# Mutating a minibinder against a Smittium cytochrome b5 domain protein

The target was a cytochrome b5 heme-binding domain-containing protein from Smittium.

Target sequence: MPVASNKESGNRRLPRFARLKPGHSHLDWIKLTTSNVDLRGVDSIRPYSLEEVSKHNKRSDCWMIINNRIYNVTPYLPFHPGGKGELMRAAGKDGTQLFMEYHSWVNPHSMLKACLVGFLS

Starting binder sequence: MKKKTRKKIEKLIDDFEKQQIHELNKFLVKLLDKMSLDEVVQKQDQQVKPIQEFAKQLREELKKEQ

This is the structural model for those sequences.
């Protein structure tokens, strides 16, 4: 049971921050990516067309192109510091710039390696 | 230059860039049999840069043509 609500007011000037649910810190993401849980959801890494990627555009099935690679970001959505909705703006599309706005000091592949599904063709 | 011609050239630059990256990615996927994923990703990052830089230079030259 949550003991505190996520409170946002009109005085907030940083829409890039979201209050994440307990258990969804960056450390929690790292622990998840180093577990045996299948975060990729595909049998093998292969090339995908933009058309194929574009079909994965829902919160329950979200792929994203980052640096010409395709990542299943579905399991990452709850951990994104800008919130699920912000990342969904690039669902099924090239989200390289959007991702780097939140992670300019981080190599995207190091964060999303366990979610790689393929290469853009 | 006419706007219609500019748009055609812009499309050619885009299509060239996409095709070069497409062929690179097809080759890189084949390397996964012999190389780690990290090595293949690093190679992709290294080899995509000159393709993107060339396309960027072409777009910059196109903007100079009014």
């Amino acid at each position: 049971m949550p003991v505190a609500s996520n409170k946002e007011s009109g005085n907030r000037r940083l829409p890039r921050f979201a209050r994440l649910k307990p258990g969804h810190s960056h450390l929690d993401w790292i622990k998840l990516t180093t577990s045996n849980v299948d975060l990729r959801g595909v049998d093998s890494i292969r090339p995908y067309s933009l058309e194929e990627v574009s079909k994965h555009n829902k919160r329950s099935d979200c792929w994203m192109i980052i640096n010409n690679r395709i990542y299943n970001v579905t399991p990452y959505l709850p951990f994104h510091p800008g919130g699920k909705g912000e990342l969904m703006r690039a669902a099924g599309k090239d989200g390289t710039q959007l991702f780097m706005e939140y992670h300019s000091w981080v190599n995207p592949h190091s964060m999303l390696k366990a979610c790689l599904v393929g290469f853009l063709s | 230059m006419k706007k219609k011609t500019r748009k055609k050239i812009e499309k050619l630059i885009d299509d060239f860039e996409k095709q070069q990256i497409h062929e690179l990615n097809k080759f890189l996927v084949k390397l996964l049999d012999k190389m780690s994923l990290d090595e293949v990703v690093q190679k992709q990052d290294q080899q995509v840069k000159p393709i993107q830089e060339f396309a960027k230079q072409l777009r910059e030259e196109l903007k100079k043509e009014q």

All structures and binding outcomes here were computed, and none was measured in an experiment.

## 1. V29H and D45A

In the starting binder, Val29 on helix 1 rested against the target's Arg46, Pro47 and Phe119, while Asp45 on helix 2 formed a salt bridge with target Arg69. The variant ranked lower than the start and was dropped. It could not be placed reliably on the target. Disturbed nonpolar packing or the missing charge pair could have been responsible.

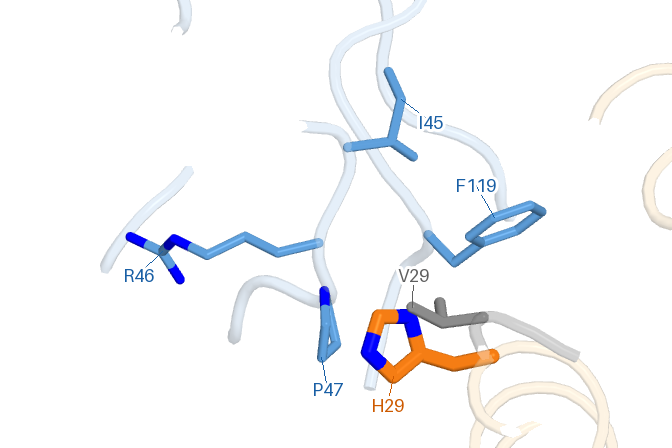
V29H beside target Ile45, Arg46, Pro47 and Phe119, with the old side chain gray, the new one orange and target residues blue. These views use one predicted model apiece and draw its polar contacts as dashes; only those that persist from model to model count as bonds in the text.

## 2. I21Q and L32N

Both mutations lay on helix 1, where Ile21 touched target Asn68 and Leu32 touched target Ile45. This pair was predicted to bind worse, so the start remained the running best. The modeled pose was uncertain, but replacing two hydrophobic side chains with amides plausibly weakened packing.

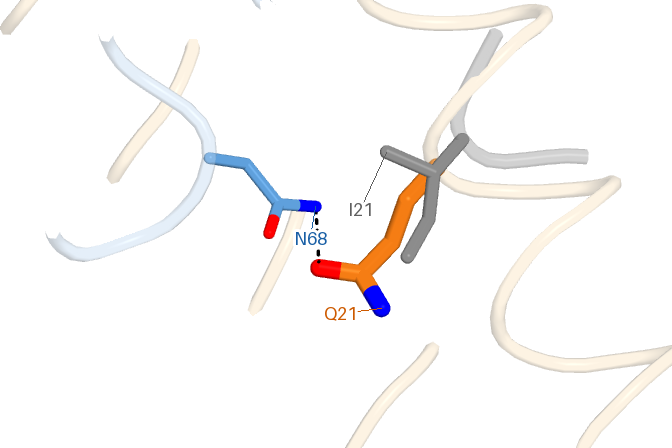
I21Q next to target Asn68.

## 3. L32F and D38E

Binder Leu32 leaned on target Ile45, and Asp38 on helix 2 paired with target Lys113. Enlarging both left the variant behind the start in the prediction. No dependable binding geometry emerged. The aromatic ring may have fitted poorly, or the longer acid may have shifted the salt bridge.

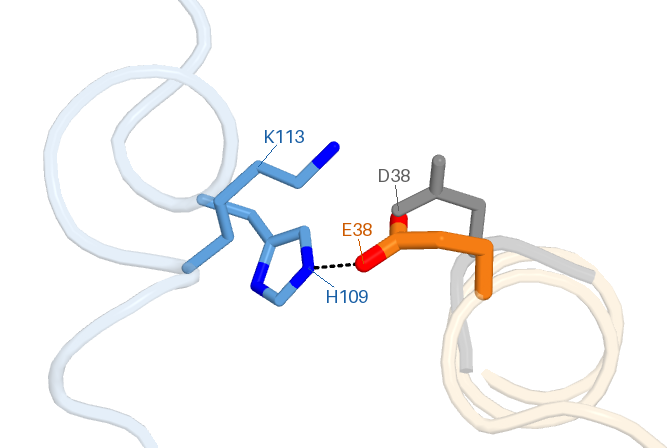
D38E with target His109 and Lys113.

## 4. V40Y and V48T

On helix 2, Val40 sat against target Phe119, and Val48 only grazed target Asn68. The variant ranked worse, and the start was kept. Its new contacts were unclear. Tyrosine might have crowded Phe119, although a cost from the polar threonine could not be excluded.

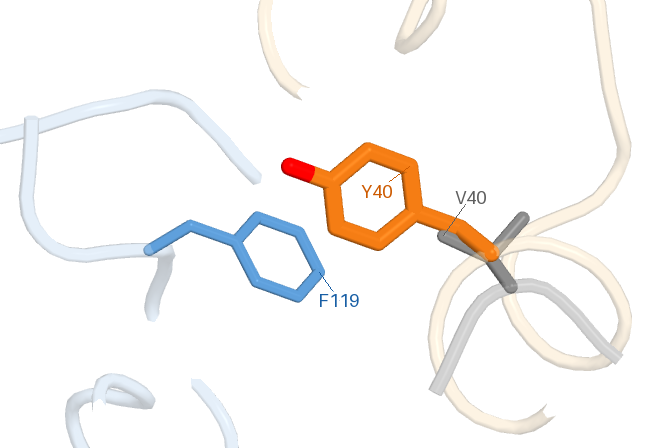
V40Y beside target Phe119.

## 5. K18R and K43L

Neither Lys18 on helix 1 nor Lys43 on helix 2 had a lasting contact with the target. The variant ranked higher and became the running best, carrying both mutations forward. Arg18 and Leu43 made no consistent target contacts either, so the interface did not explain the gain.

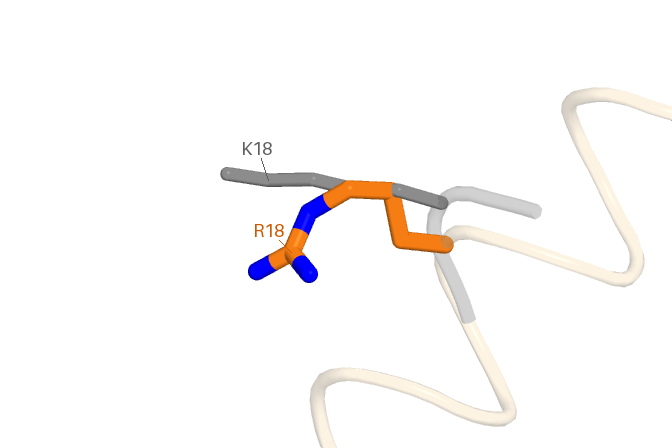
K18R, with no target residue near enough to show.

## 6. K26Y and D38K

Lys26 on helix 1 brushed target Ser121, while binder Asp38 lay against target Lys113 in a salt bridge. Predicted binding was far worse than for the running best, and both mutations were discarded. The complex had no reliable arrangement. Repulsion between the new lysine and Lys113 was a reasonable suspect, but the tyrosine's effect was not separated from it.

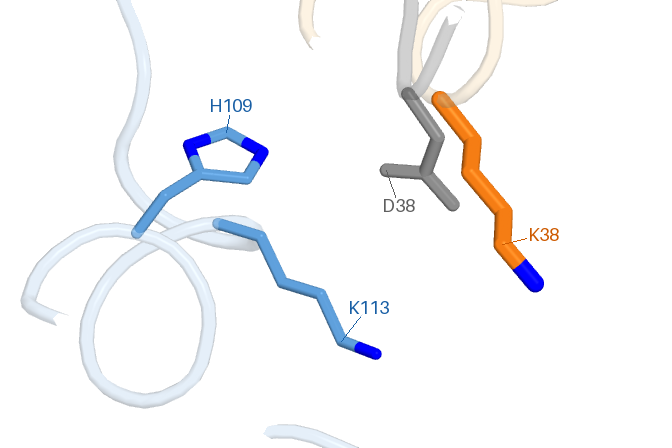
D38K near target His109 and Lys113.

## 7. Q44H

Gln44 on helix 2 hydrogen-bonded to the target's Asn68 backbone and to Arg69, and also pressed against target Arg69 and Phe119. This single mutation ranked far lower and was not kept. No trustworthy pose resulted. Histidine's rigid ring probably could not reproduce the reach and bonding geometry of the glutamine amide.

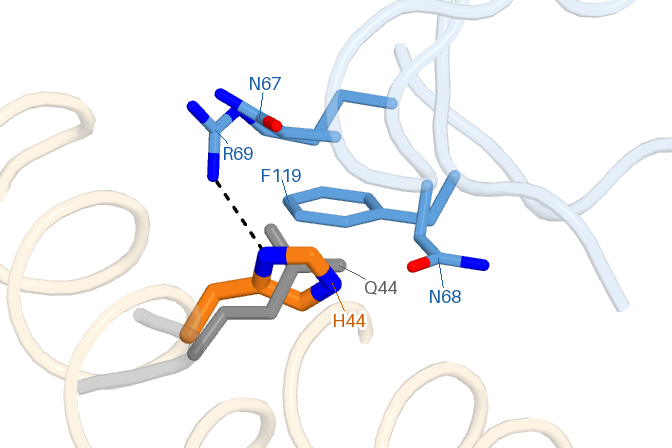
Q44H among target Asn67, Asn68, Arg69 and Phe119.

## 8. Q57A

Gln57, farther along helix 2, had no regular partner on the target. The ranking was essentially unchanged, and the running best stood. Alanine found no partner either, consistent with a position outside the interface.

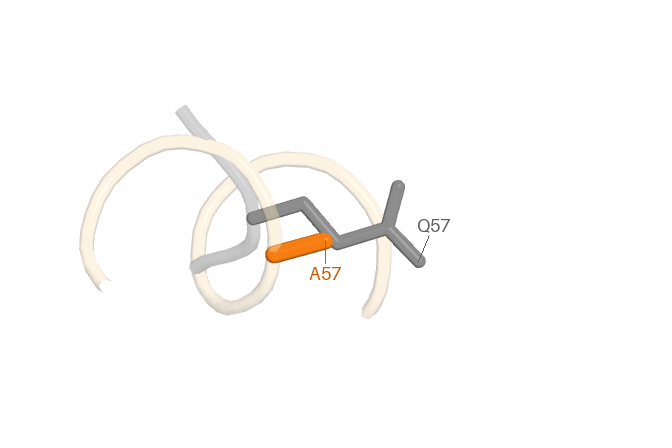
Q57A, with no target residue in drawing range.

## 9. H22G

His22 on helix 1 touched target Ser121 and hydrogen-bonded to it. With glycine there, the variant came out far ahead in the prediction and became the running best. Gly22 only skimmed target Leu120 and Ser121, but binder Lys26 now settled against target Pro47 and Ser121. Removing the ring may have allowed a closer fit, outweighing the lost hydrogen bond and glycine's usual cost to a helix.

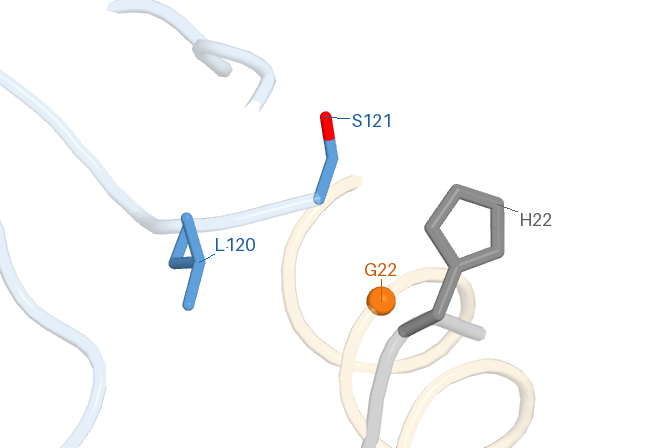
H22G beside target Leu120 and Ser121.

## 10. D38E

Binder Asp38 still formed its salt bridge with target Lys113. Glutamate ranked about level with the running best and was not adopted. It hydrogen-bonded to target His109 instead, perhaps an even trade. This cast suspicion on L32F in variant 3, although that variant had a different background.

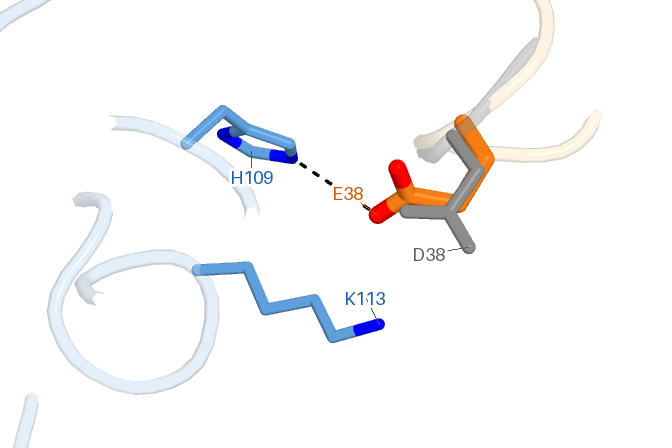
D38E alongside target His109 and Lys113.

## 11. D38H

Histidine replaced the same binder aspartate, removing the negative charge that faced target Lys113. Predicted binding hardly changed, and Asp38 was retained. His38 held no persistent target contact, which suggested that the salt bridge was dispensable here. Its loss alone therefore seemed an unlikely explanation for variant 6.

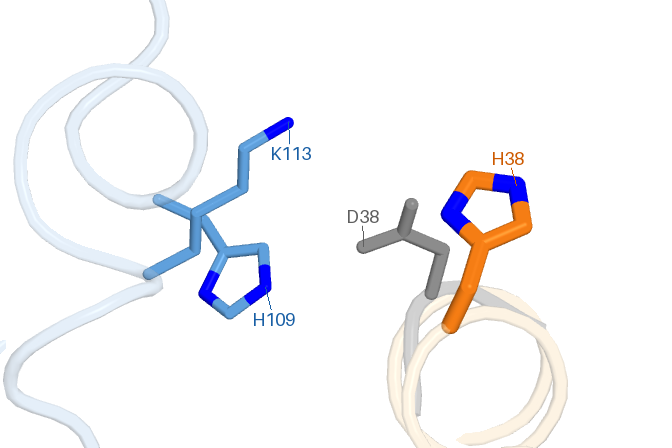
D38H with target His109 and Lys113.

## 12. V41I and Q52E

On helix 2, Val41 nestled against target Arg69 and His109, while Gln52 scarcely reached target Asn68. The variant ranked about the same, leaving the running best in place. Ile41 kept valine's contacts and added target Phe119, and Glu52 hydrogen-bonded to Asn68. These extra contacts brought no clear predicted benefit.

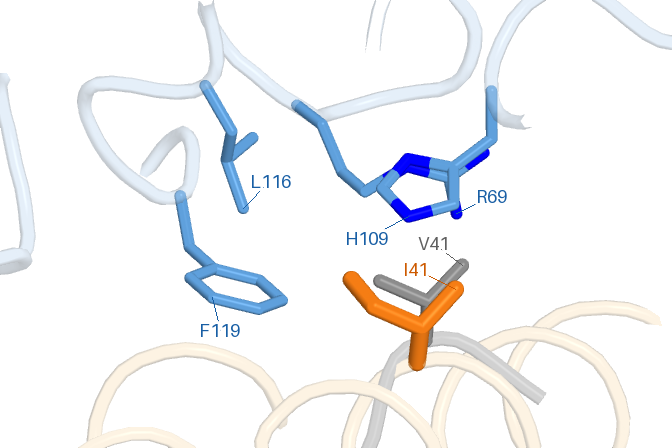
V41I among target Arg69, His109, Leu116 and Phe119.

## 13. G22H and L37K

Binder Gly22 lightly touched target Leu120 and Ser121, and Leu37 on helix 2 filled a patch formed by target Ile45, His109, Leu116 and Phe119. The variant fell far behind in the prediction and was dropped.

His22 again met Ser121, while binder Asn25 lost its packing against target Leu120, and binder Lys26 lost its packing against target Pro47 and Ser121. Lys37 retained only Ile45 and brought its positive charge near target Arg40. Undoing H22G probably cost much by itself, so the share owed to lysine's lost packing and likely repulsion was uncertain.

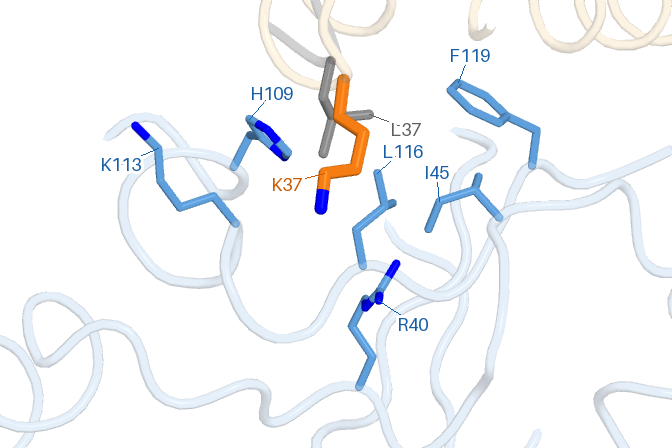
L37K with target Arg40, Ile45, His109, Lys113, Leu116 and Phe119.

## 14. V41Q

Binder Val41, which contacted target Arg69 and His109, became glutamine. The variant was predicted to bind far worse and was set aside. Its placement on the target was unresolved. Since isoleucine had been tolerated alongside Q52E, the site seemed to prefer a branched nonpolar side chain to a longer, polar one.

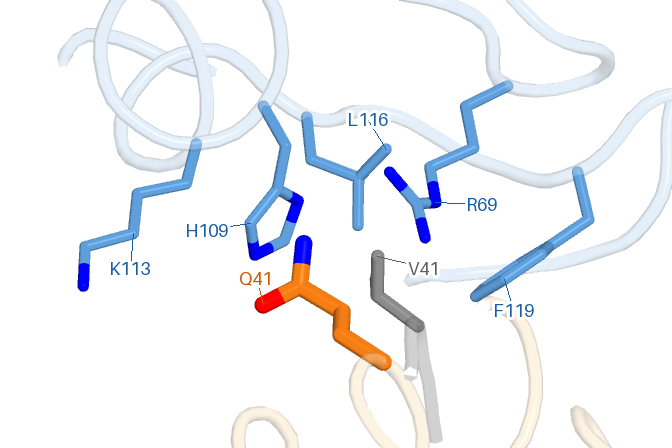
V41Q near target Arg69, His109, Lys113, Leu116 and Phe119.

## 15. Q44R and Q52H

Binder Gln44 hydrogen-bonded to the target's Asn68 backbone and Arg69 and lay against Arg69 and Phe119, whereas binder Gln52 only grazed Asn68. The pair ranked far worse, and the running best was unchanged. No convincing pose was found. Arginine could have been too long or repelled by Arg69. Together with Q44H, this pointed to a need for glutamine, though Q52H might have contributed.

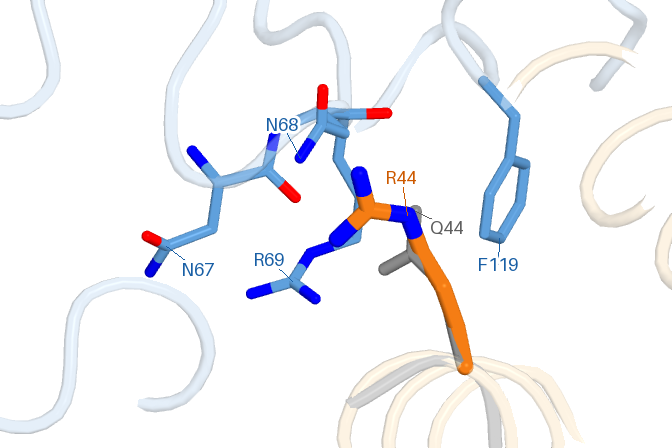
Q44R laid onto the earlier design's pose, with target Asn67, Asn68, Arg69 and Phe119.

## 16. Q57G

Binder Gln57 still lacked any sustained target contact. Glycine left the ranking roughly where it was and was not carried forward. Like alanine, it did not engage the target, suggesting that this side chain mattered little.

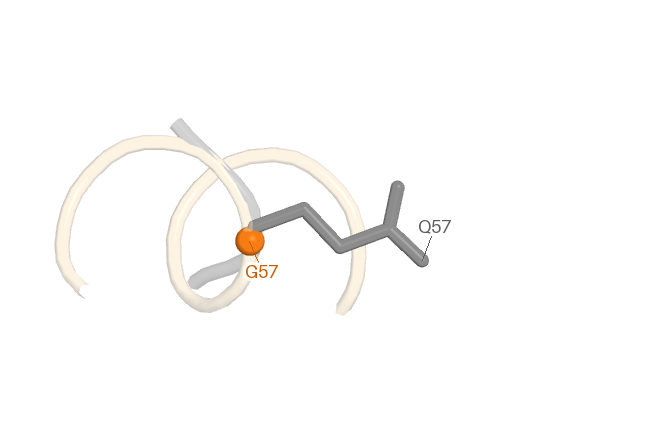
Q57G, with no target residue close enough to draw.

## The final design

The best design overall was variant 9, carrying K18R, H22G and K43L. It ranked far higher than the start, and its interface was predicted with confidence.

Final sequence: MKKKTRKKIEKLIDDFERQQIGELNKFLVKLLDKMSLDEVVQLQDQQVKPIQEFAKQLREELKKEQ

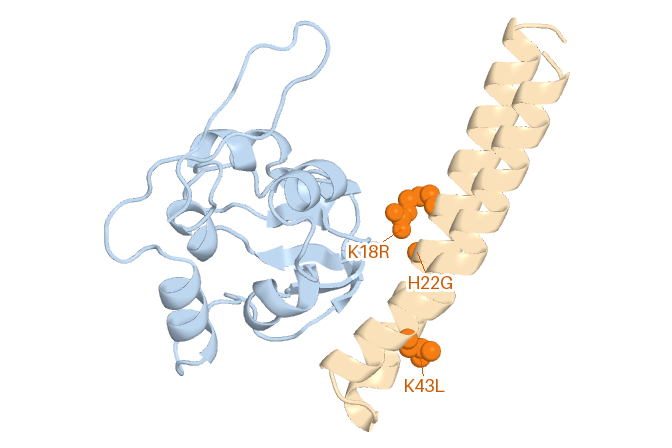
The whole final complex, with the target pale blue, the binder pale orange and side chains that differ from the start as orange spheres.

## What the predictions favored

The predictions favored nonpolar packing around the target's Phe119 and Ile45, supplied by binder Val29, Leu32, Leu37 and Val40, with binder Ile21 against target Asn68. Polar, charged or bulkier replacements at these positions ranked lower, though always alongside a second mutation. At binder position 41, facing target Arg69 and His109, valine or isoleucine was acceptable and glutamine was strongly disfavored.

The clearest polar preference was for binder Gln44, whose amide bonded to the target's Asn68 backbone and Arg69. Binder Asn25, never mutated, added hydrogen bonds to the target backbone at Asn68 and Leu120. Binder Asp45 paired with Arg69 but was never changed alone, while Asp38 could become glutamate or histidine with little effect.

At binder position 22, glycine was strongly preferred to histidine, apparently letting Lys26 settle against target Pro47 and Ser121. The predictions argued for avoiding bulk there and leaving Gln44 intact. More tentatively, they disfavored positive charges at binder positions 37, 38 and 44, near the target's Arg40, Lys113 and Arg69.